# Designing a nanobody against Gar1

The target is Gar1 from Stygiolobus, a protein of the H/ACA RNA-protein complex that converts uridine in RNA to pseudouridine.

Target sequence: MTKIRLLETGNFYKISLGNKWLLEGKREIDYSKYNYIGKIIVTESGKRIAKVLDIIGNVNRPFILAEPLTNEKPTGKLFIEIVERKKGGRRK

Starting nanobody: EVQLVESGGGLVQAGGSLRLSCAASGSIPRIKTMGWYRQAPGKQRVVVASIKSGGSTYYSNSVKGRFTISRDNAKNTVYLQMNSLKPEDTAVYYCWLLNSELIMYWGQGTQVTVSS

Predicted structure:
């Protein structure tokens, strides 16, 4: 039995150079406190749609740079999968 | 803590049907979404279908029109009716849920094998 927490992002913002995605971050979140690089972004339906490449911008207007895993632009709420390290996790 | 138990998998010929069931038990905060992933050997998990508590559904393009998801909120159970099965549907199917605290759980999985 495995569990994982989801952290909501802001809205899809635009496609950047190199066909990467920019998502708005949330200014309430201190993105320096966790390593988001490589984490998967999912929709409310559970679809894995992108992978975090970097967190950019400034503390008052953060952005999430992501590599798309699908050809479909996202709609609706998006979430980063946050790996928990305890029971049901993949690490000891 | 939440437990998910999948059932209904098996071996079936192409064109056939199976119905998967998944019951959630334990200490369950409000459930927002229930659904199914599948994973073929050596591949990553992909979403198959999901259903929100209000009845809204999502289907991946590869199963749309062939699979139907439903839920029984009183029993905290989700079902996947799989029709017109194809060999590419062969995978382990995992039940999952997302609760109101944004915690996602999934079970051990049930094997579905579709022979040509």
């Amino acid at each position: 039995m495995t569990k994982i927490r989801l952290l909501e992002t802001g809205n899809f913002y635009k496609i950047s150079l190199g066909n990467k995605w920019l998502l708005e971050g949330k200014r309430e979140i201190d993105y320096s406190k966790y390593n988001y690089i490589g984490k998967i972004i999912v929709t409310e339906s559970g679809k894995r749609i992108a992978k975090v490449l970097d967190i950019i911008g400034n503390v008052n207007r953060p952005f999430i740079l992501a590599e798309p895993l699908t050809n479909e632009k996202p709609t609706g709420k998006l979430f980063i999968e946050i790996v928990e390290r305890k029971k049901g996790g993949r690490r000891k | 803590e939440v437990q998910l138990v999948e059932s209904g998998g098996g071996l079936v010929q192409a064109g056939g049907s199976l119905r998967l069931s998944c019951a959630a038990s334990g200490s369950i905060p409000r459930i927002k979404t229930m659904g199914w992933y599948r994973q073929a050997p050596g591949k990553q998990r992909v979403v198959v279908a999901s259903i929100k508590s209000g009845g809204s559904t999502y289907y991946s393009n590869s199963v749309k029109g062939r699979f139907t998801i439903s839920r029984d909120n009183a029993k905290n159970t989700v079902y996947l009716q799989m029709n017109s099965l194809k060999p590419e549907d062969t995978a382990v199917y995992y039940c999952w849920l997302l609760n109101s605290e944004l915690i996602m759980y999934w079970g051990q999985g049930t094997q579905v094998t579709v022979s040509s």

The site combines Gar1's opening stretch, Met1 to Glu8, with a loop from Thr43 to Arg48 and nearby Phe79. The nanobody's CDR3 loop pairs backbone to backbone with the opening strand, while CDR2 and the framework meet the target loop. Numbering runs sequentially along each chain and follows no antibody scheme.

Every structure and binding effect here is computed, and none is measured. Each round edits the reference, the best design so far, and only an improvement replaces it. Edits always name nanobody residues.

## Round 1: Tyr58Asp

Is binding to Gar1 preserved, improved, or reduced following Tyr58Asp?

Result: Greatly reduced, the prediction says. Tyr58 in CDR2 rests against Gar1's Ser45, and with aspartate no reliable complex emerges. A short, charged side chain probably cannot replace the ring's broad surface.

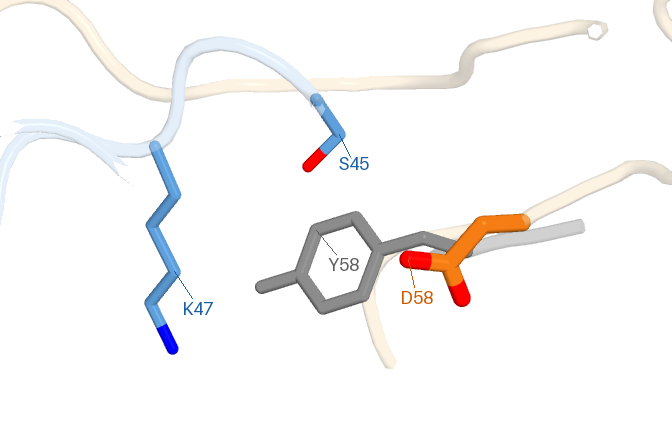
Tyr58Asp beside Gar1's Ser45 and Lys47, with the old side chain gray, the new one orange and target residues blue. In every panel, a dashed line is a polar contact in that particular model; the discussion ignores those that don't recur across predictions.

## Round 2: Ile103Leu

Does Ile103Leu strengthen the nanobody's hold?

Result: No, predicted binding gets weaker. Ile103 in CDR3 lies against Gar1's Lys3 and Arg5, and the leucine variant's placement is uncertain. Isoleucine branches close to the backbone, which favors strands and may matter here.

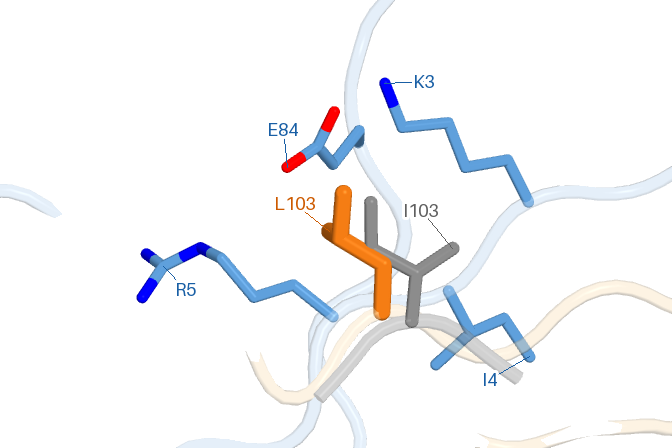
Ile103Leu with Gar1's Lys3, Ile4, Arg5 and Glu84.

## Round 3: Tyr58His/Ile103Tyr

Is Tyr58His/Ile103Tyr deleterious to binding?

Result: Yes, severely so in the model, which finds no dependable arrangement. A smaller ring replaces the one on Gar1's Ser45, and a bulkier residue replaces the one on Lys3 and Arg5. Either could be responsible.

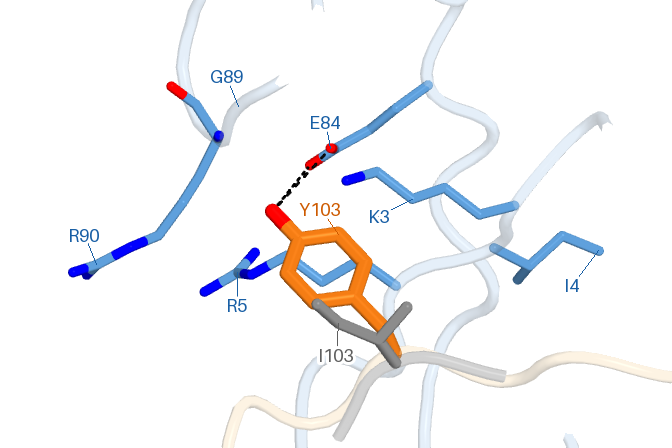
Ile103Tyr with Gar1's Lys3, Ile4, Arg5 and Glu84.

## Round 4: Lys32Asn/Thr33Ile

Does binding hold, rise or fall after Lys32Asn/Thr33Ile?

Result: It is predicted to fall sharply. Both original CDR1 residues only graze Gar1's Glu44, yet the variant has no trustworthy fit. Losing a positive charge near the glutamate could hurt, as could the added bulk.

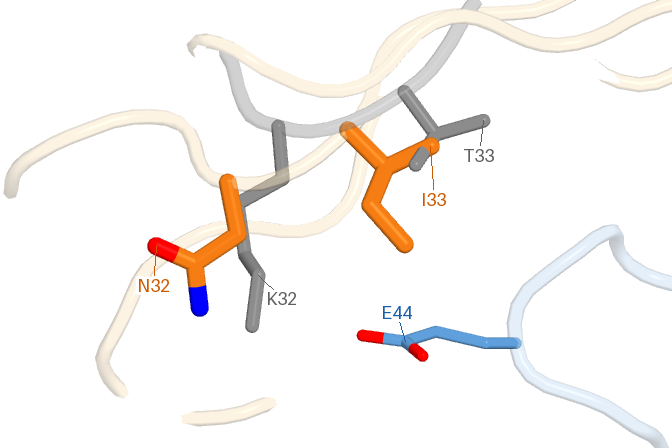
Lys32Asn/Thr33Ile near Gar1's Glu44.

## Round 5: Leu98Ile

Does Leu98Ile tighten the grip on Gar1?

Result: No, computed binding stays roughly where it is, so leucine remains. Both side chains sit against Gar1's Leu6 from CDR3, suggesting that this hydrophobic contact accepts either branching pattern.

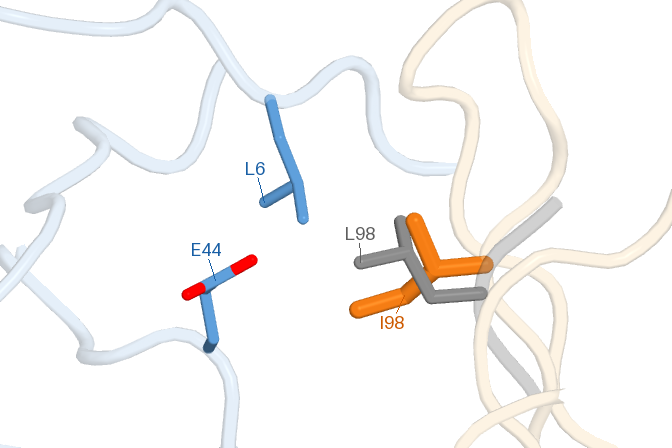
Leu98Ile with Gar1's Leu6 and Glu44.

## Round 6: Leu102Val/Tyr105Arg

Is Leu102Val/Tyr105Arg harmful to binding?

Result: Yes, the predicted harm is large, leaving no credible complex. In CDR3, Leu102 shares a backbone hydrogen bond with Gar1's Leu6 and covers Leu6 and Phe79, while Tyr105 leans on Lys3. Valine may fall short, or arginine may repel that lysine.

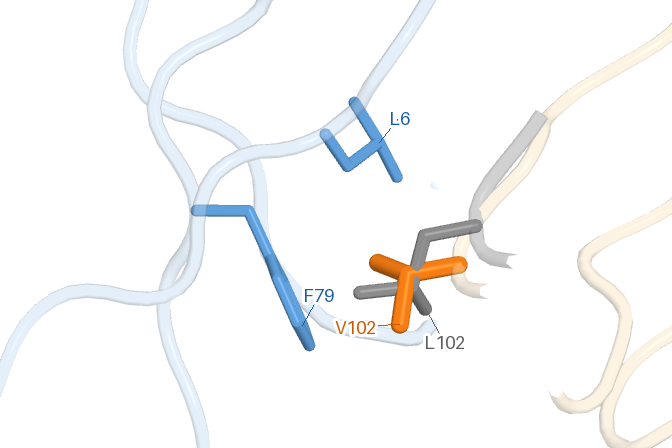
Leu102Val with Gar1's Leu6 and Phe79.

## Round 7: Tyr58Val

Is binding preserved, improved, or reduced following Tyr58Val?

Result: Much reduced in the model, with no settled placement. Valine is uncharged yet fails like aspartate, so losing tyrosine's reach toward Gar1's Ser45 seems a better explanation than charge.

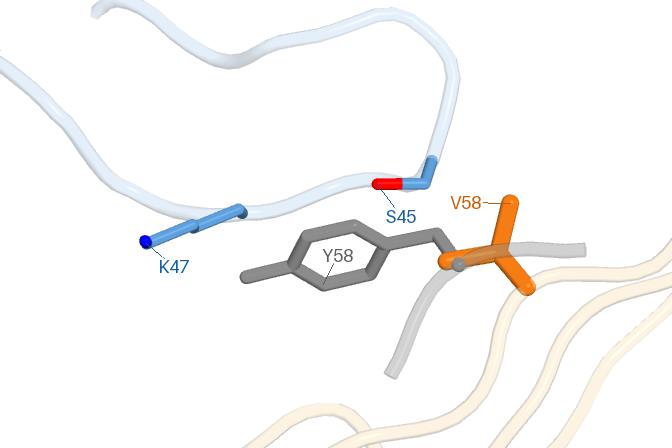
Tyr58Val with Gar1's Ser45 and Lys47.

## Round 8: Thr33Val

Does Thr33Val strengthen the hold on Gar1?

Result: Yes, it strengthens predicted binding and becomes the reference. Valine keeps threonine's shape but trades a hydroxyl for a methyl. Both only brush Gar1's Glu44, so the contacts do not explain the gain.

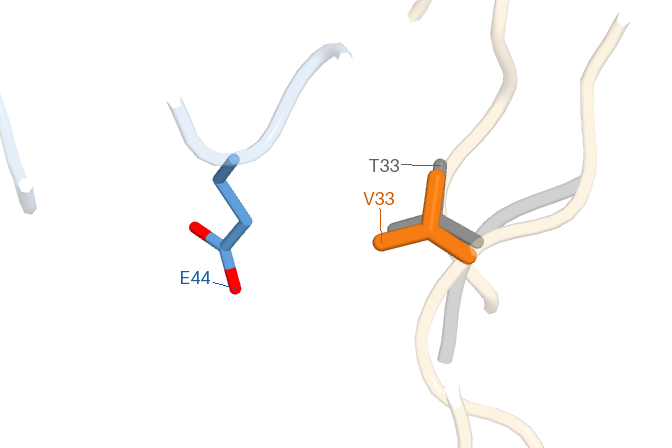
Thr33Val near Gar1's Glu44.

## Round 9: Trp96Thr/Leu98Phe

Is Trp96Thr/Leu98Phe deleterious to binding?

Result: Yes, heavily, according to the prediction, and the fit becomes uncertain. This CDR3 pair removes a large ring from Gar1's Ser45 and Gly46 and adds one at the position facing Leu6. Lost packing and crowding are both possible causes.

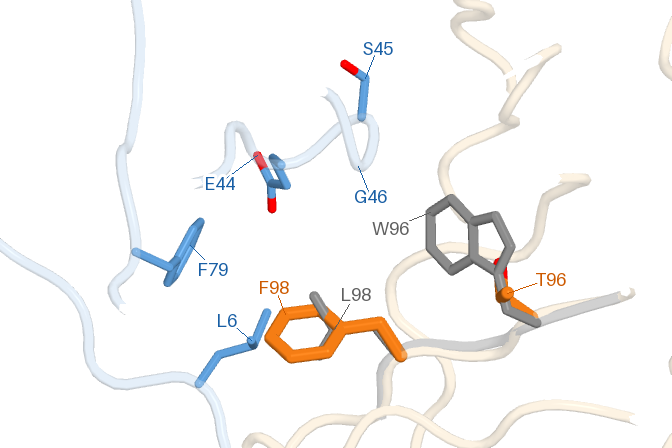
Trp96Thr/Leu98Phe laid onto the reference's pose, with Gar1's Leu6, Glu44, Ser45, Gly46 and Phe79.

## Round 10: Tyr58Asp

With Val33 in place, is binding preserved, improved, or reduced by Tyr58Asp?

Result: Again greatly reduced in the model, without a reliable complex. Val33 apparently cannot compensate for removing the ring from Gar1's Ser45.

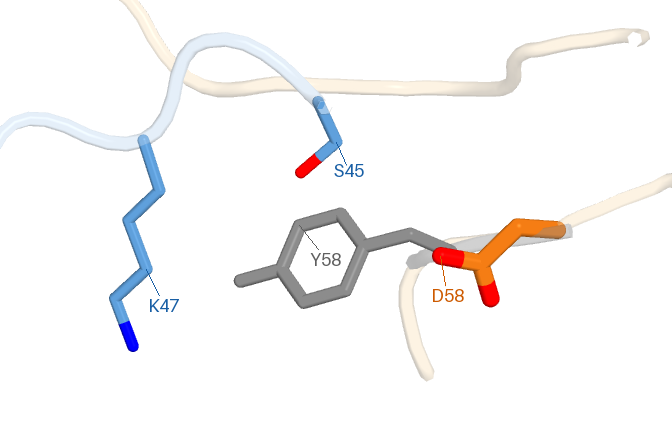
Tyr58Asp with Gar1's Ser45 and Lys47.

## Round 11: Leu102His

Does Leu102His make the nanobody hold on more firmly?

Result: No, expected binding gets far weaker, and no convincing arrangement appears. Gar1's Leu6 and Phe79 offer a greasy patch that probably suits leucine much better than a polar ring.

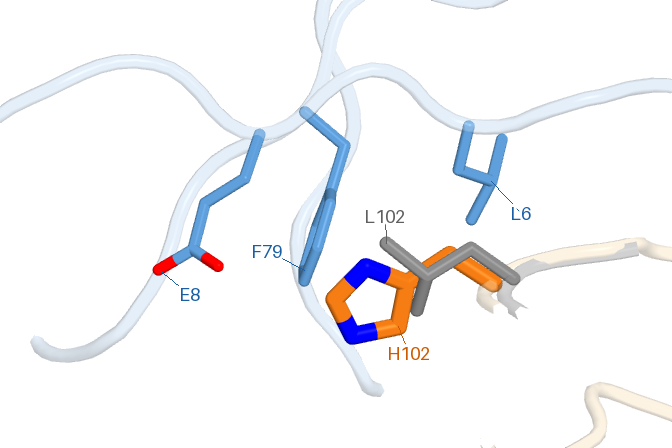
Leu102His with Gar1's Leu6, Glu8 and Phe79.

## Round 12: Met104His

Is Met104His damaging to binding?

Result: Yes, the computed damage is severe, with no dependable fit. Met104 in CDR3 pairs its backbone with Gar1's Ile4 and nestles against that residue. A stiff ring may fit poorly where a flexible chain can adapt.

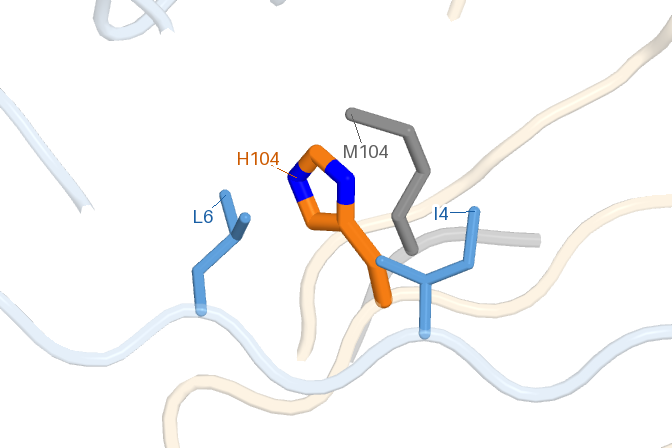
Met104His with Gar1's Ile4 and Leu6.

## Round 13: Trp96Ser/Met104Arg

Is binding preserved, improved, or reduced following Trp96Ser/Met104Arg?

Result: Improved in the prediction, and both edits join the reference. Ser96 gives up tryptophan's contact with Gar1's Ser45 and Gly46. Arg104 loses the packing on target Ile4 but keeps the backbone pairing and adds a hydrogen bond to target Glu44's backbone.

Elsewhere, the nanobody's Val33 settles against that glutamate, its Arg45 loses a salt bridge to Gar1's Glu81, and its Ser50 loses a hydrogen bond to Gar1's Ser45 backbone. The small serine may make room for the long, flexible arginine, but neither edit is tested alone.

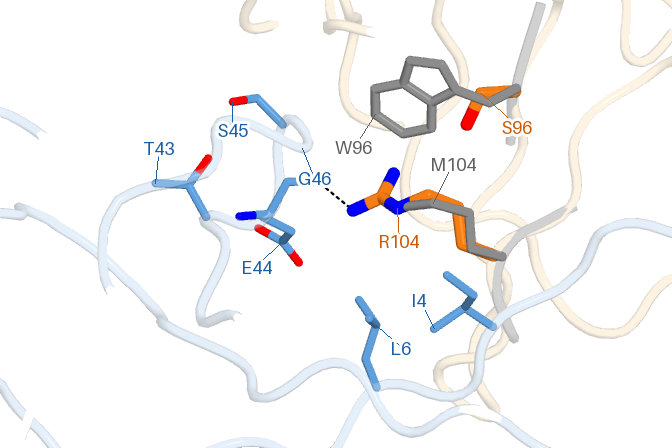
Trp96Ser/Met104Arg with Gar1's Ile4, Leu6 and Thr43 to Gly46.

## Round 14: Glu101Gln

Does Glu101Gln strengthen binding?

Result: Yes, modelled binding strengthens, and the edit is kept. Glu101 in CDR3 has no lasting contact, and neutral glutamine only skims Gar1's Arg5. So faint a touch leaves the gain unexplained.

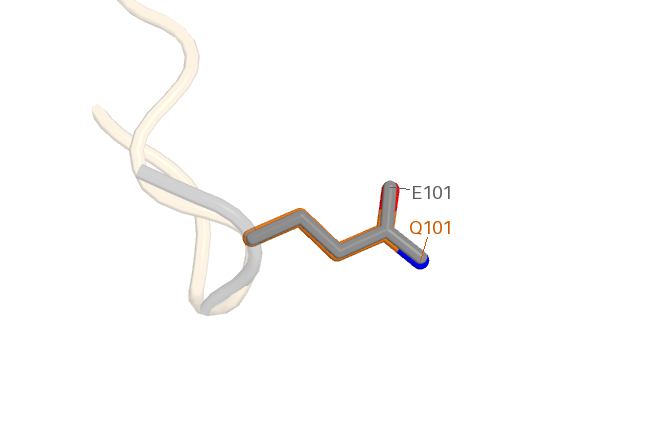
Glu101Gln, with no target residue close enough to be drawn.

## Round 15: Pro29Ser/Ser50Ala

Is Pro29Ser/Ser50Ala deleterious to binding?

Result: No, it is predicted to be advantageous, and both edits carry forward. Position 29 in CDR1 makes no steady contact either way. In CDR2, Ala50 meets Gar1's Ser45 as serine did, shedding a hydroxyl that had already lost its bond to the target. The nanobody's Arg45 also gains a hydrogen bond to Gar1's Met1 backbone. The credit cannot be split between the edits.

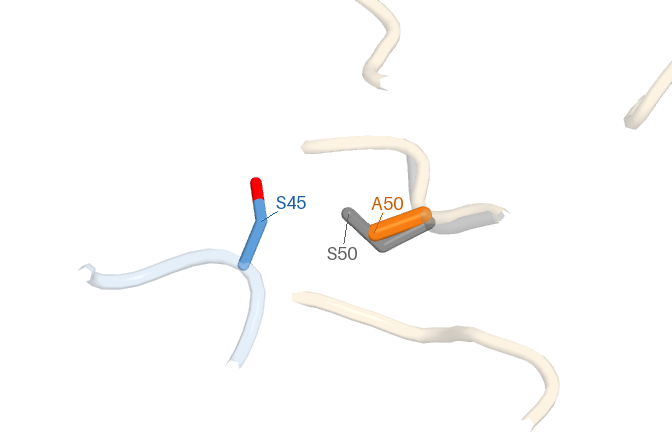
Ser50Ala with Gar1's Ser45.

## Round 16: Tyr58Lys/Ile103Ser

Does binding hold, rise or fall after Tyr58Lys/Ile103Ser?

Result: It falls steeply in the prediction, with no credible placement, and the reference stands. Tyr58 now lies against Gar1's Ser45 and Lys47, and Ile103 against Lys3. Lysine may repel the target's Lys47, while serine offers little packing surface.

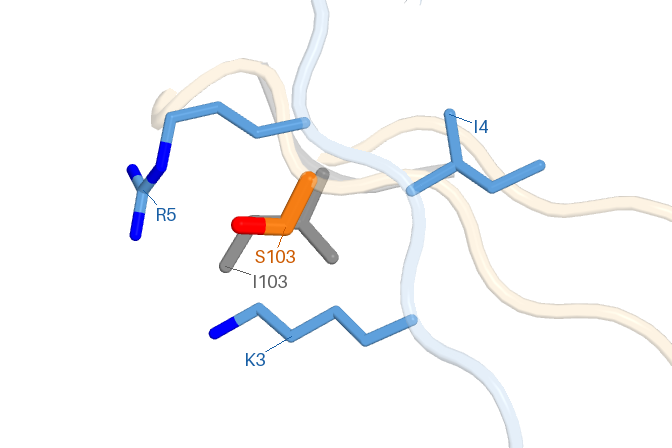
Ile103Ser with Gar1's Lys3, Ile4 and Arg5.

## The final design

The best design comes from round 15 and carries Pro29Ser/Thr33Val/Ser50Ala/Trp96Ser/Glu101Gln/Met104Arg. Its predicted binding is far better than the start's, and its interface is modelled with confidence.

Final sequence: EVQLVESGGGLVQAGGSLRLSCAASGSISRIKVMGWYRQAPGKQRVVVAAIKSGGSTYYSNSVKGRFTISRDNAKNTVYLQMNSLKPEDTAVYYCSLLNSQLIRYWGQGTQVTVSS

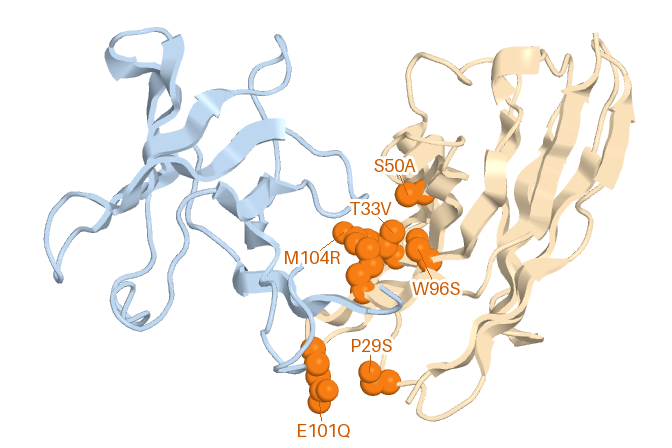
The final complex, with Gar1 pale blue, the nanobody pale orange and side chains that differ from the start as orange spheres.

## What Gar1 wants from a binder

The predictions favor a binder strand whose positions 102, 104 and 106 pair with the backbone of Gar1's Leu6, Ile4 and Thr2. Hydrophobic side chains support it: leucine at 102 over target Leu6 and Phe79, leucine or isoleucine at 98, and Trp106 over target Thr2 to Ile4. The binder's Ile103 and Tyr105 lie against Gar1's Lys3.

At the target loop, they favor tyrosine at binder position 58, with Val33, Val47 and Ala50 packing nearby and Lys32 and Lys52 forming salt bridges to Gar1's Glu44. Arginine at 104, paired with serine at 96, reaches the backbone of target Thr43 and Glu44. Glutamine is preferred to glutamate at 101.

The predictions argue against histidine at binder positions 102 and 104, and against replacing Tyr58 or Ile103, where every variant tried fares worse, though some carry a second edit.